# A helical minibinder against GrdX

The target is the GrdX protein from Acetomicrobium, or possibly one domain of it. Its binding site combines helices bearing acidic and hydrophobic side chains with neighbouring loops.

Target sequence: MIIISNNQRVTSFFNENEKVIFVEGSPLRVLREAKKYVHIGYALYGHPLAGNDRLWVNPYRTVVLVGPYKTINSRSVVAIEESIERLCYCVSYFDMNPSRLDDYSLIDYELLISMFPMQEFLIEDEKEVLL

Starting binder, 70 residues: GPFDVVRRYIRLFRAAVAEGPLSKDEIRGLLDQAQVLFDNAVRRSRDPDDAEARREARETIEALRREYLN

A model of the two together, with the target as the first chain:
Amino acid sequence: MIIISNNQRVTSFFNENEKVIFVEGSPLRVLREAKKYVHIGYALYGHPLAGNDRLWVNPYRTVVLVGPYKTINSRSVVAIEESIERLCYCVSYFDMNPSRLDDYSLIDYELLISMFPMQEFLIEDEKEVLL
Amino acid sequence: GPFDVVRRYIRLFRAAVAEGPLSKDEIRGLLDQAQVLFDNAVRRSRDPDDAEARREARETIEALRREYLN
Repeated sequence: MIIISNNQRVTSFFNENEKVIFVEGSPLRVLREAKKYVHIGYALYGHPLAGNDRLWVNPYRTVVLVGPYKTINSRSVVAIEESIERLCYCVSYFDMNPSRLDDYSLIDYELLISMFPMQEFLIEDEKEVLL
Repeated sequence: GPFDVVRRYIRLFRAAVAEGPLSKDEIRGLLDQAQVLFDNAVRRSRDPDDAEARREARETIEALRREYLN
């Protein structure tokens, strides 16, 4: 499993136990990094834009990849390329209001954690919450 | 507490709706994400003092669904 994110809350939480790639910049940079892995046989875990239910102005994005597999996953190729195209038209709309950045960062992190409902992160979450 | 993220999300949701325009499908997607955050908070909640925050968050999401989605 690879986690790619521009969110320091995510990369600080997972850095010890998972392959985590921090990307500085907008969500577009995150998706472009994820695209590189899709083209070498990784599959997207979930949709990179989380369907239509993300706050569309959230400047933070996290993508989860699984694999690599022997063959390229065509659904992941389509999903990542369509998502990049959509974000190219929306780059200027990210909400960079400093008073809201922490809320966006937390929400991105919590949505990531919700993808793993049966995980045994309780011990790790308790340790990292103390930090 | 674990329901603080739900409250923060709802605040951002209300700001997004006020700035509009949002389609009904976009609003449904945003409220479905609020439900995901709520469900995660329920799983993580261990403090009896969380009960009021949980009720308030649940009722707020339900009220928002009625207001915007019928």

All structures here are computed, and each verdict reflects a prediction about the interface, not a measured affinity.

At the start, the binder's first helix pairs Arg8 and Arg11 with target aspartates, while its second helix lays Leu37 against target Ile107, Glu110 and Leu111. Each mutant of the binder is made from, and compared with, the current lead, meaning the best design so far.

## Where the two helices meet the target

Would Arg8Tyr with Gln33Ala hurt how this binder sticks to the target?

Result: Yes, it is predicted to hurt badly. Binder Arg8 forms salt bridges with target Asp102 and Asp103, and Gln33 hydrogen-bonds to the backbone of target Asp53. Tyrosine lacks the charge and alanine the amide. The mutant cannot be placed reliably, and either loss could contribute.

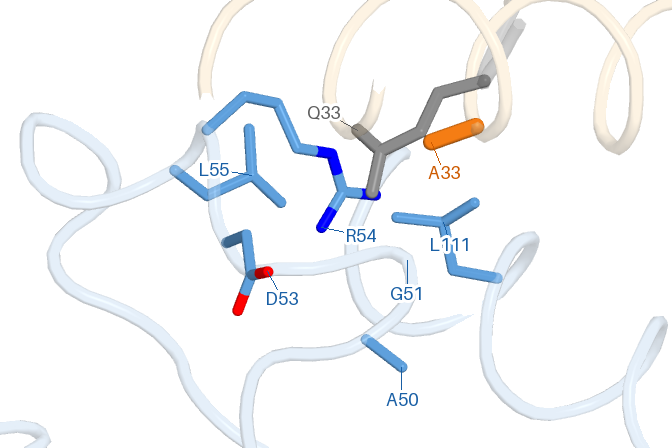
Gln33Ala beside target Asp53, Arg54 and Leu111, with the old side chain gray, the new one orange and target residues blue. These views use one predicted model apiece and draw its polar contacts as dashes; the text follows the consensus of the predictions, so the two can differ.

How does binding shift, if at all, with Leu37Tyr and Arg43His?

Result: It shows no real predicted shift, and neither mutation is kept. Tyr37 retains only target Ile107 from the leucine's contacts, and His43 loses a marginal touch on target Ser114 and Pro117. The binder repositions, bringing Ala15 against target Arg100 and Leu30 against target Arg54, which may compensate.

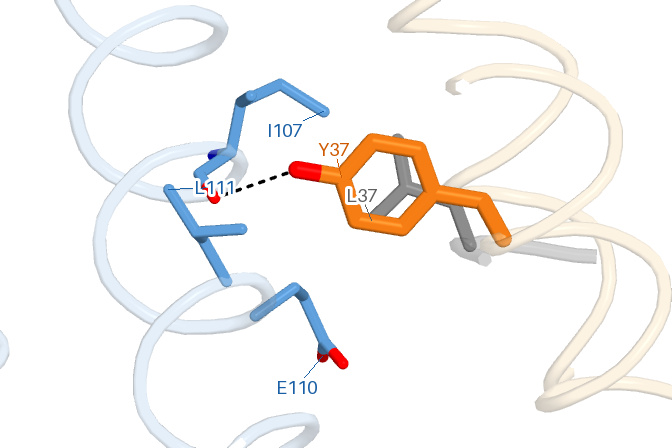
Leu37Tyr with target Ile107, Glu110 and Leu111.

Is the combination of Tyr9Glu and Gln33Asn deleterious to binding?

Result: No, it is predicted to be neutral, and the starting design stays. Glu9 rests on target Ile107 as the tyrosine does, so the ring seems dispensable here. The shorter Asn33 exchanges the hydrogen bond to target Asp53 for contact with target Leu111.

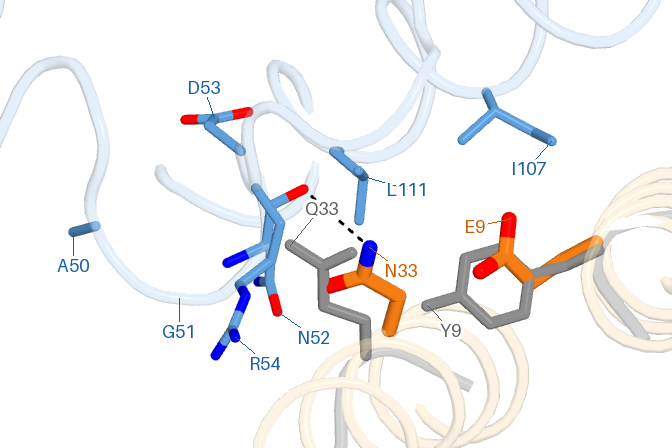
Gln33Asn and Tyr9Glu near target Asp53, Ile107 and Leu111.

## The target loops around Arg54 and Arg100

Consider Ala15His with Ala16Glu. Does it raise, lower or preserve binding?

Result: It raises predicted binding and becomes the current lead. Neither alanine holds a steady contact. His15 now hydrogen-bonds to and lies against target Arg100, while Glu16 forms a salt bridge with target Arg54, despite sitting near the similarly charged target Asp95. The binder shifts, and Leu30 also meets target Arg54. Longer polar side chains appear to reach partners that alanine cannot, though their separate contributions are unknown.

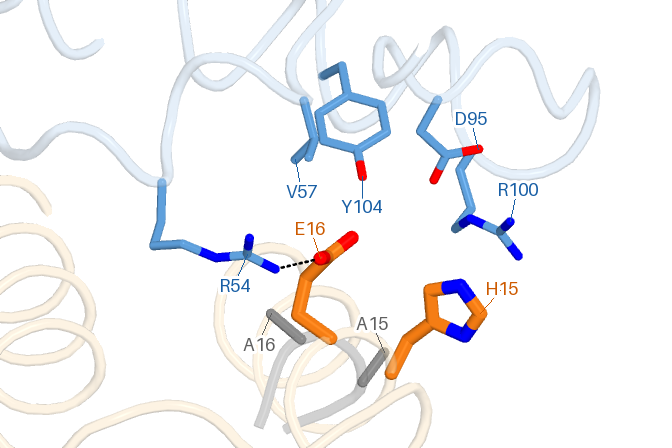
Ala16Glu and Ala15His with target Arg54, Asp95 and Arg100.

What is the best estimate for Leu22Thr with Leu30Trp: stronger, weaker or preserved binding?

Result: Weaker, by this estimate. Both binder leucines lie against target Arg54. Trp30 keeps that contact, adds a hydrogen bond to its backbone and reaches target Leu55, but the smaller Thr22 loses touch. Binder Glu26 also leaves target Arg54, and Asn40 loses its hydrogen bond to target Glu110. These losses seem to outweigh the tryptophan's gains.

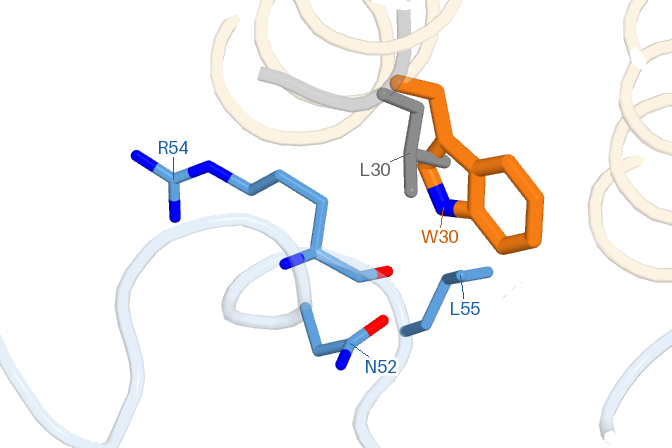
Leu30Trp beside target Asn52, Arg54 and Leu55.

## Charged and hydrophobic positions along both helices

Would Arg8Glu with Glu16Lys hurt the binder's hold on the target?

Result: Yes, severely, according to the prediction. No dependable bound arrangement emerges. Both mutations reverse a charge that forms a salt bridge in the current lead. In that geometry, Glu8 would face target Asp102 and Asp103, and Lys16 would face target Arg54, so repulsion is plausible at both places.

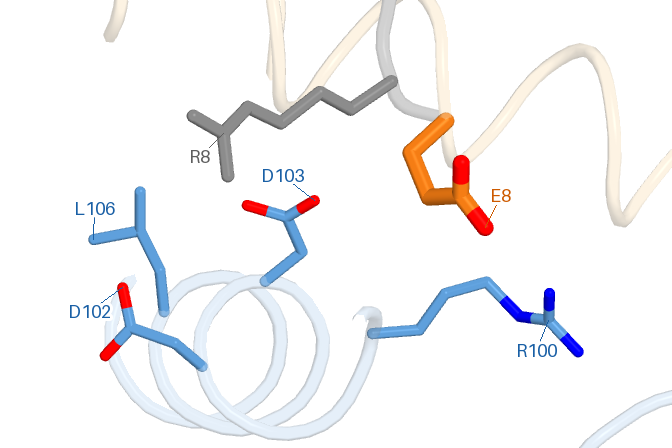
Arg8Glu with target Arg100, Asp102, Asp103 and Leu106.

Which way, if any, does binding move with Leu30Met, Leu37Ala and Arg43His?

Result: Predicted binding moves sharply downward. Met30 keeps target Arg54 and adds Leu55, while His43 gives up only glancing contacts. Ala37 no longer reaches target Glu110 or Leu111, and binder Gln33 and Asn40 lose contacts too. Since His43 also appears in an earlier neutral mutant, the gap at position 37 is a likelier cause, although it is not isolated.

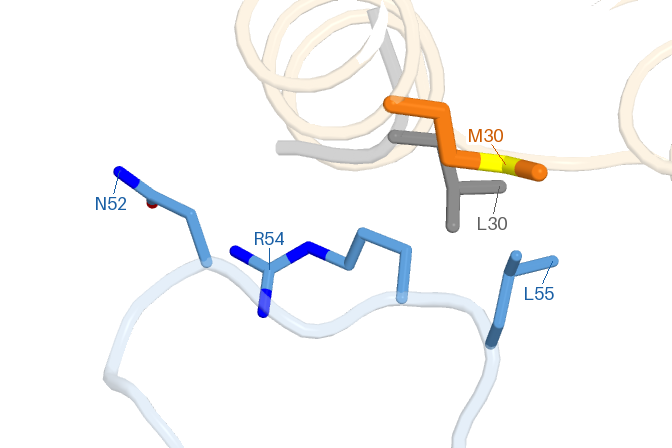
Leu30Met near target Asn52, Arg54 and Leu55.

Are Val5Gly and Gln33Tyr together deleterious to binding?

Result: Yes, they are predicted to be deleterious. Binder Val5 sits against target Leu106 and Glu110, which glycine only brushes. Tyr33 keeps the glutamine's contact with target Leu111 and adds Gly51 and Asp53. However, the binder moves, Leu37 leaves target Glu110 and Leu111, and Glu26 leaves target Arg54. Either the bulky ring or glycine, which tends to loosen helices, could disturb the fit.

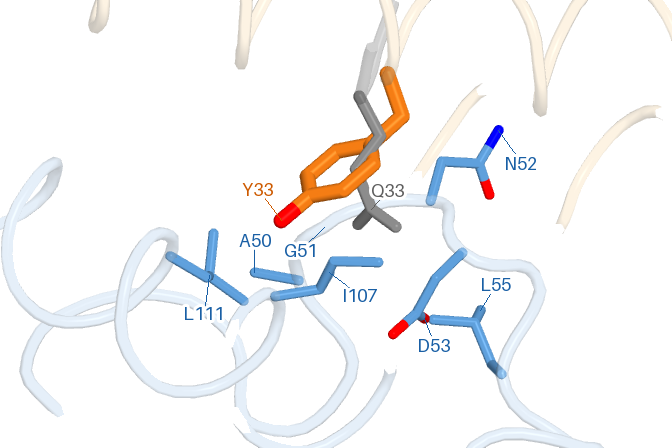
Gln33Tyr among target Gly51, Asp53 and Leu111.

Consider Leu12Tyr, Glu16Arg and Leu37Met. Do they raise, lower or preserve binding?

Result: They lower predicted binding greatly, leaving no trustworthy model of the complex. Binder Leu12 nestles among target Arg100, Asp103, Tyr104 and Ile107, where tyrosine may be too large. Arg16 replaces the acidic partner of target Arg54 with a like charge, and Met37 reshapes the side chain that meets target Glu110 and Leu111. Any of these could contribute.

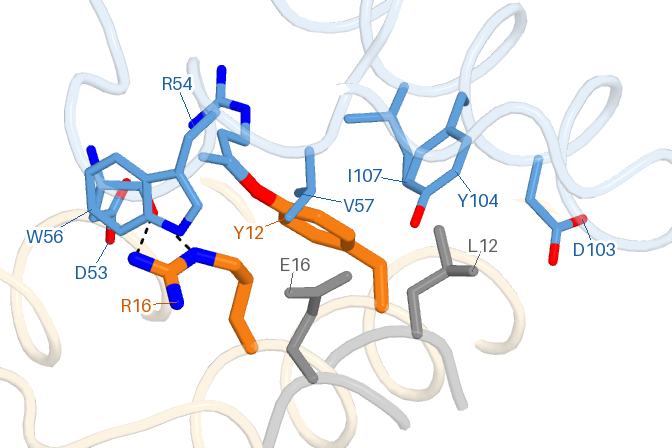
Leu12Tyr and Glu16Arg with target Arg54, Asp103, Tyr104 and Ile107.

Are Arg8Glu and Glu16His estimated to strengthen, weaken or preserve binding?

Result: They weaken it greatly, by this estimate, and again the binder's placement is uncertain. Mostly uncharged histidine should avoid the repulsion lysine risks near target Arg54, yet it does not rescue the design. This casts suspicion on Glu8 facing the target's aspartates, although the salt bridge from binder Glu16 is also removed.

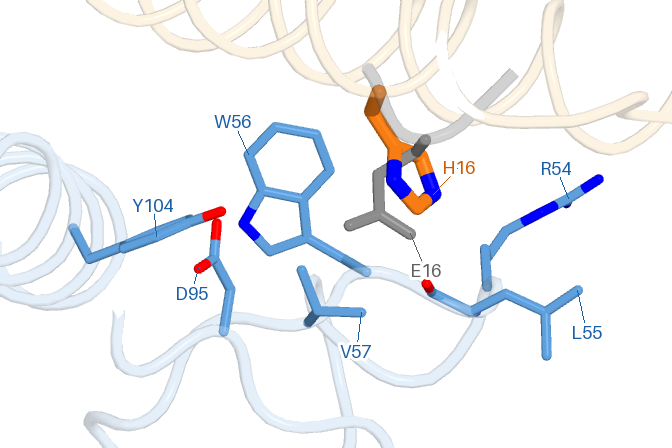
Glu16His near target Arg54, Trp56, Val57 and Asp95.

## The target surface around Glu110

Would Glu19Ser with Asn40Arg hurt binding to the target?

Result: No, it is predicted to help, and this mutant becomes the current lead. Binder position 19 has no steady contact before or after. Asn40 hydrogen-bonds to target Glu110 and touches Ser114, whereas the longer, positive Arg40 forms salt bridges with target Glu110 and Glu126 and lies along Ile113. Binder Glu26 also trades contact with target Arg54 for a salt bridge to Arg86. The contacts point toward Arg40, but an indirect effect of Ser19 remains possible.

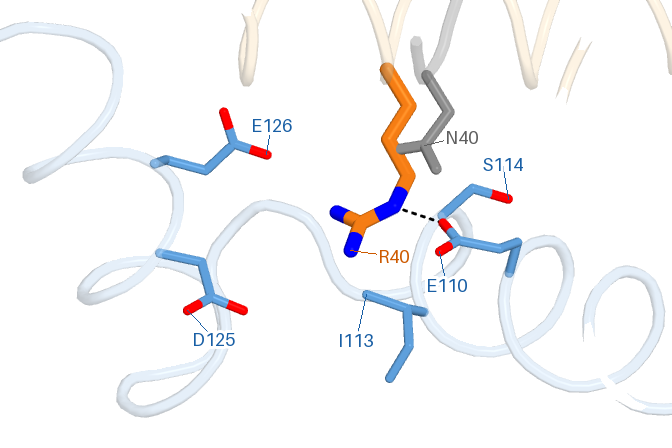
Asn40Arg with target Glu110, Ile113, Ser114 and Glu126.

How does binding shift, if at all, with Gln33Glu and Arg40His?

Result: It stays about level in the prediction, and neither mutation is kept. Glu33 still touches target Leu111, but loses a hydrogen bond to the backbone of target Gly51 and sits near the acidic Asp53. His40 gives up both salt bridges while lying against target Ile113 and Ser114. New contacts from binder Val5 and Leu12 to target Ile107 may compensate. The bridges at position 40 therefore seem replaceable.

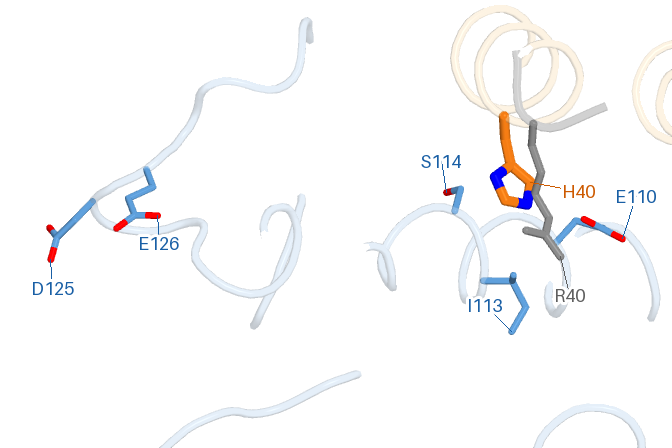
Arg40His beside target Glu110, Ile113, Ser114 and Glu126.

Is Arg40Ile with Arg46Gln deleterious to binding?

Result: Yes, the prediction is for weaker binding. Ile40 loses the salt bridges and target Ile113, touching only Ser114. Gln46, in a binder loop, loses a faint contact with target Val129. The binder shifts, separating Glu26 from target Arg86 and Leu37 from target Glu110. Given that histidine is tolerated, lost charge alone is an unlikely explanation. Nonpolar, branched isoleucine may simply fit this surface less well.

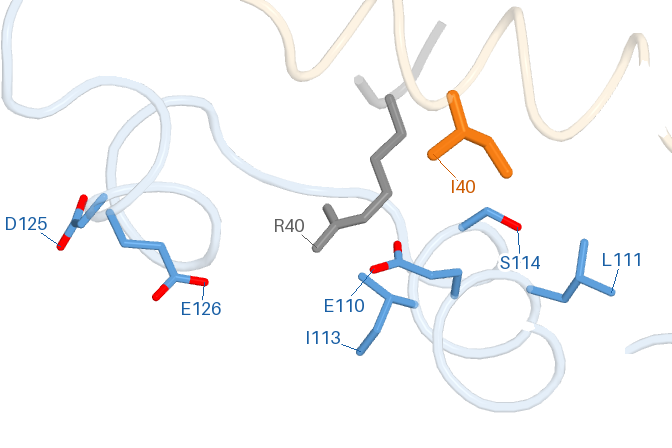
Arg40Ile near target Glu110, Ile113, Ser114 and Glu126.

## The binder's loops and helix faces

Consider Gly20Ile, Gln33Asn and Ser45Trp. Do they raise, lower or preserve binding?

Result: They raise predicted binding, and all three enter the current lead. Ile20 gives the binder's loop a hydrophobic contact with target Trp56 and Val57, where glycine has none. Asn33 keeps target Leu111 and hydrogen-bonds to the backbone of target Asp53 instead of Gly51. Position 45 has no steady contact either way. Binder Glu16 gains a hydrogen bond to the backbone of target Val57, while Leu30 leaves target Arg54. Ile20 is a plausible contributor, but it is not tested alone.

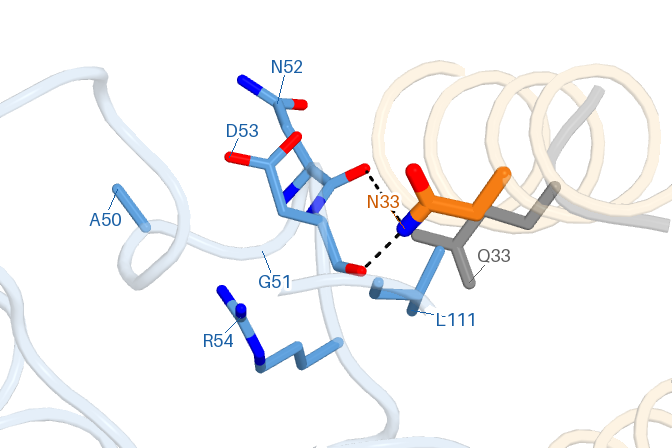
Gln33Asn with target Gly51, Asp53 and Leu111.

What is the best estimate for Phe3Leu, Tyr9Lys and Leu12Met: stronger, weaker or preserved binding?

Result: Much weaker, by this estimate. Binder position 3 stays off the target. Lys9 keeps target Ile107 but loses Leu55. Met12 keeps target Tyr104, exchanging Leu55, Arg100 and Asp103 for Asn58 and Ile107. The binder shifts, and although Ile20 gains target Tyr93, Glu16 and Asn33 lose their hydrogen bonds to the target backbone. Altered packing along the first helix may pull these groups out of alignment.

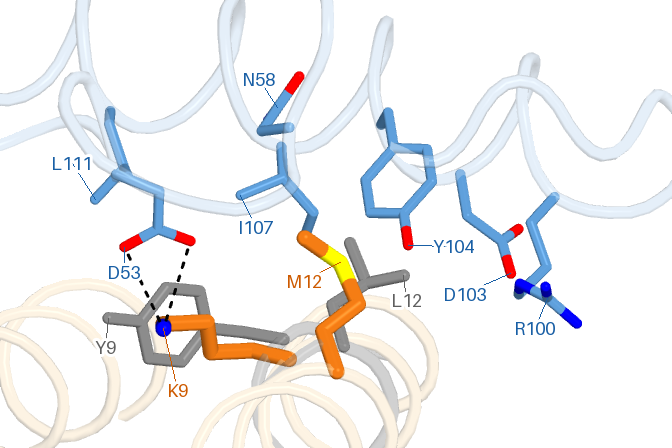
Leu12Met and Tyr9Lys with target Asn58, Asp103, Tyr104 and Ile107.

Would Arg8Asp, Leu37His and Arg46Phe hurt how the binder sticks?

Result: Yes, they are predicted to hurt a great deal. Asp8 replaces the arginine's salt bridges with a negative charge close to target Asp103, and it no longer reaches Leu106. His37 only grazes target Ile107 and Glu110, where leucine sits against Glu110 and Leu111. Binder position 46 has no steady contact in either form, so repulsion and poorer packing are the likely causes.

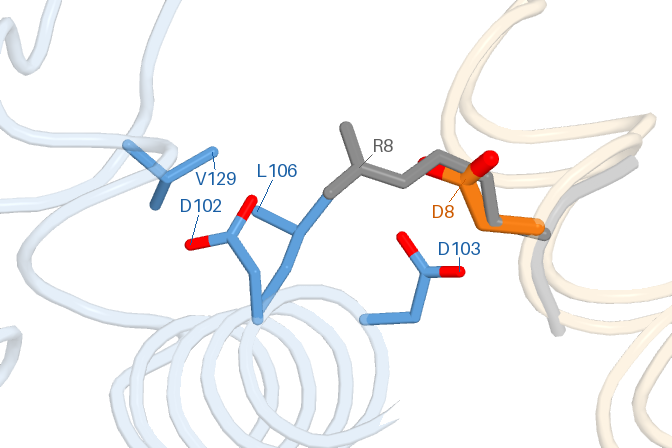
Arg8Asp beside target Asp102, Asp103 and Leu106.

Which way, if any, does binding move with Asp4Leu, Tyr9Trp and Arg11Ala?

Result: Predicted binding falls steeply. Binder position 4 stays clear of the target, and Trp9 meets target Leu55 and Ile107 just as tyrosine does. Ala11 loses the salt bridge to target Asp103, though it also removes a positive charge near target Arg100. That lost bridge is the clearest change, but the contacts may not explain the whole drop.

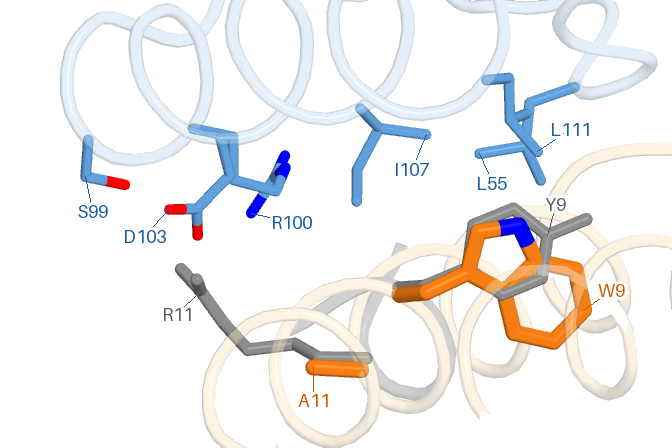
Tyr9Trp and Arg11Ala near target Leu55, Arg100, Asp103 and Ile107.

## What GrdX wants from a binder

The best design overall carries Ala15His, Ala16Glu, Glu19Ser, Gly20Ile, Gln33Asn, Asn40Arg and Ser45Trp. It is predicted to bind far better than the start, with a confidently modelled interface.

Final binder: GPFDVVRRYIRLFRHEVASIPLSKDEIRGLLDNAQVLFDRAVRRWRDPDDAEARREARETIEALRREYLN

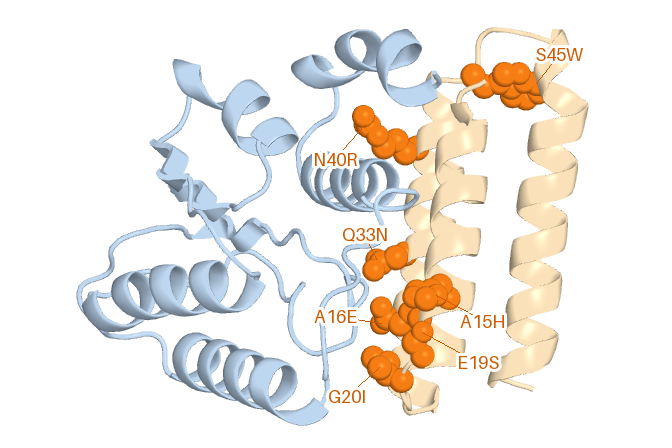
The whole final complex, with the target pale blue, the binder pale orange and side chains that differ from the start as orange spheres.

The predictions favor positive side chains facing the target's acidic helix surface. Binder Arg8 pairs with target Asp102 and Asp103, Arg11 with Asp103, and Arg40 and Arg44 with Glu110. Histidine appears tolerable at position 40.

They also favor well-fitted hydrophobic packing: binder Val5 on target Glu110, Tyr9 on Leu55 and Ile107, Leu12 between Leu55 and Tyr104, and Leu37 on Glu110 and Leu111. Glutamate at 9 and tyrosine at 37 each occur in a neutral mutant, so those positions have some latitude.

At the target's loops, the predictions favor hydrogen-bonding groups beside a hydrophobic contact. In the final model, binder His15 bonds to target Asp95, Glu16 to the backbone of Trp56 and Val57, and Asn33 to the backbone of Asp53, while Ile20 covers Trp56 and Val57.

The predictions argue against replacing Arg8, especially with an acid, and against removing Arg11, placing a positive charge at 16, altering Leu12 or shrinking Val5 or Leu37. Because every mutant combines changes, these cautions are inferences, best supported at position 8, where every replacement accompanies a large predicted loss.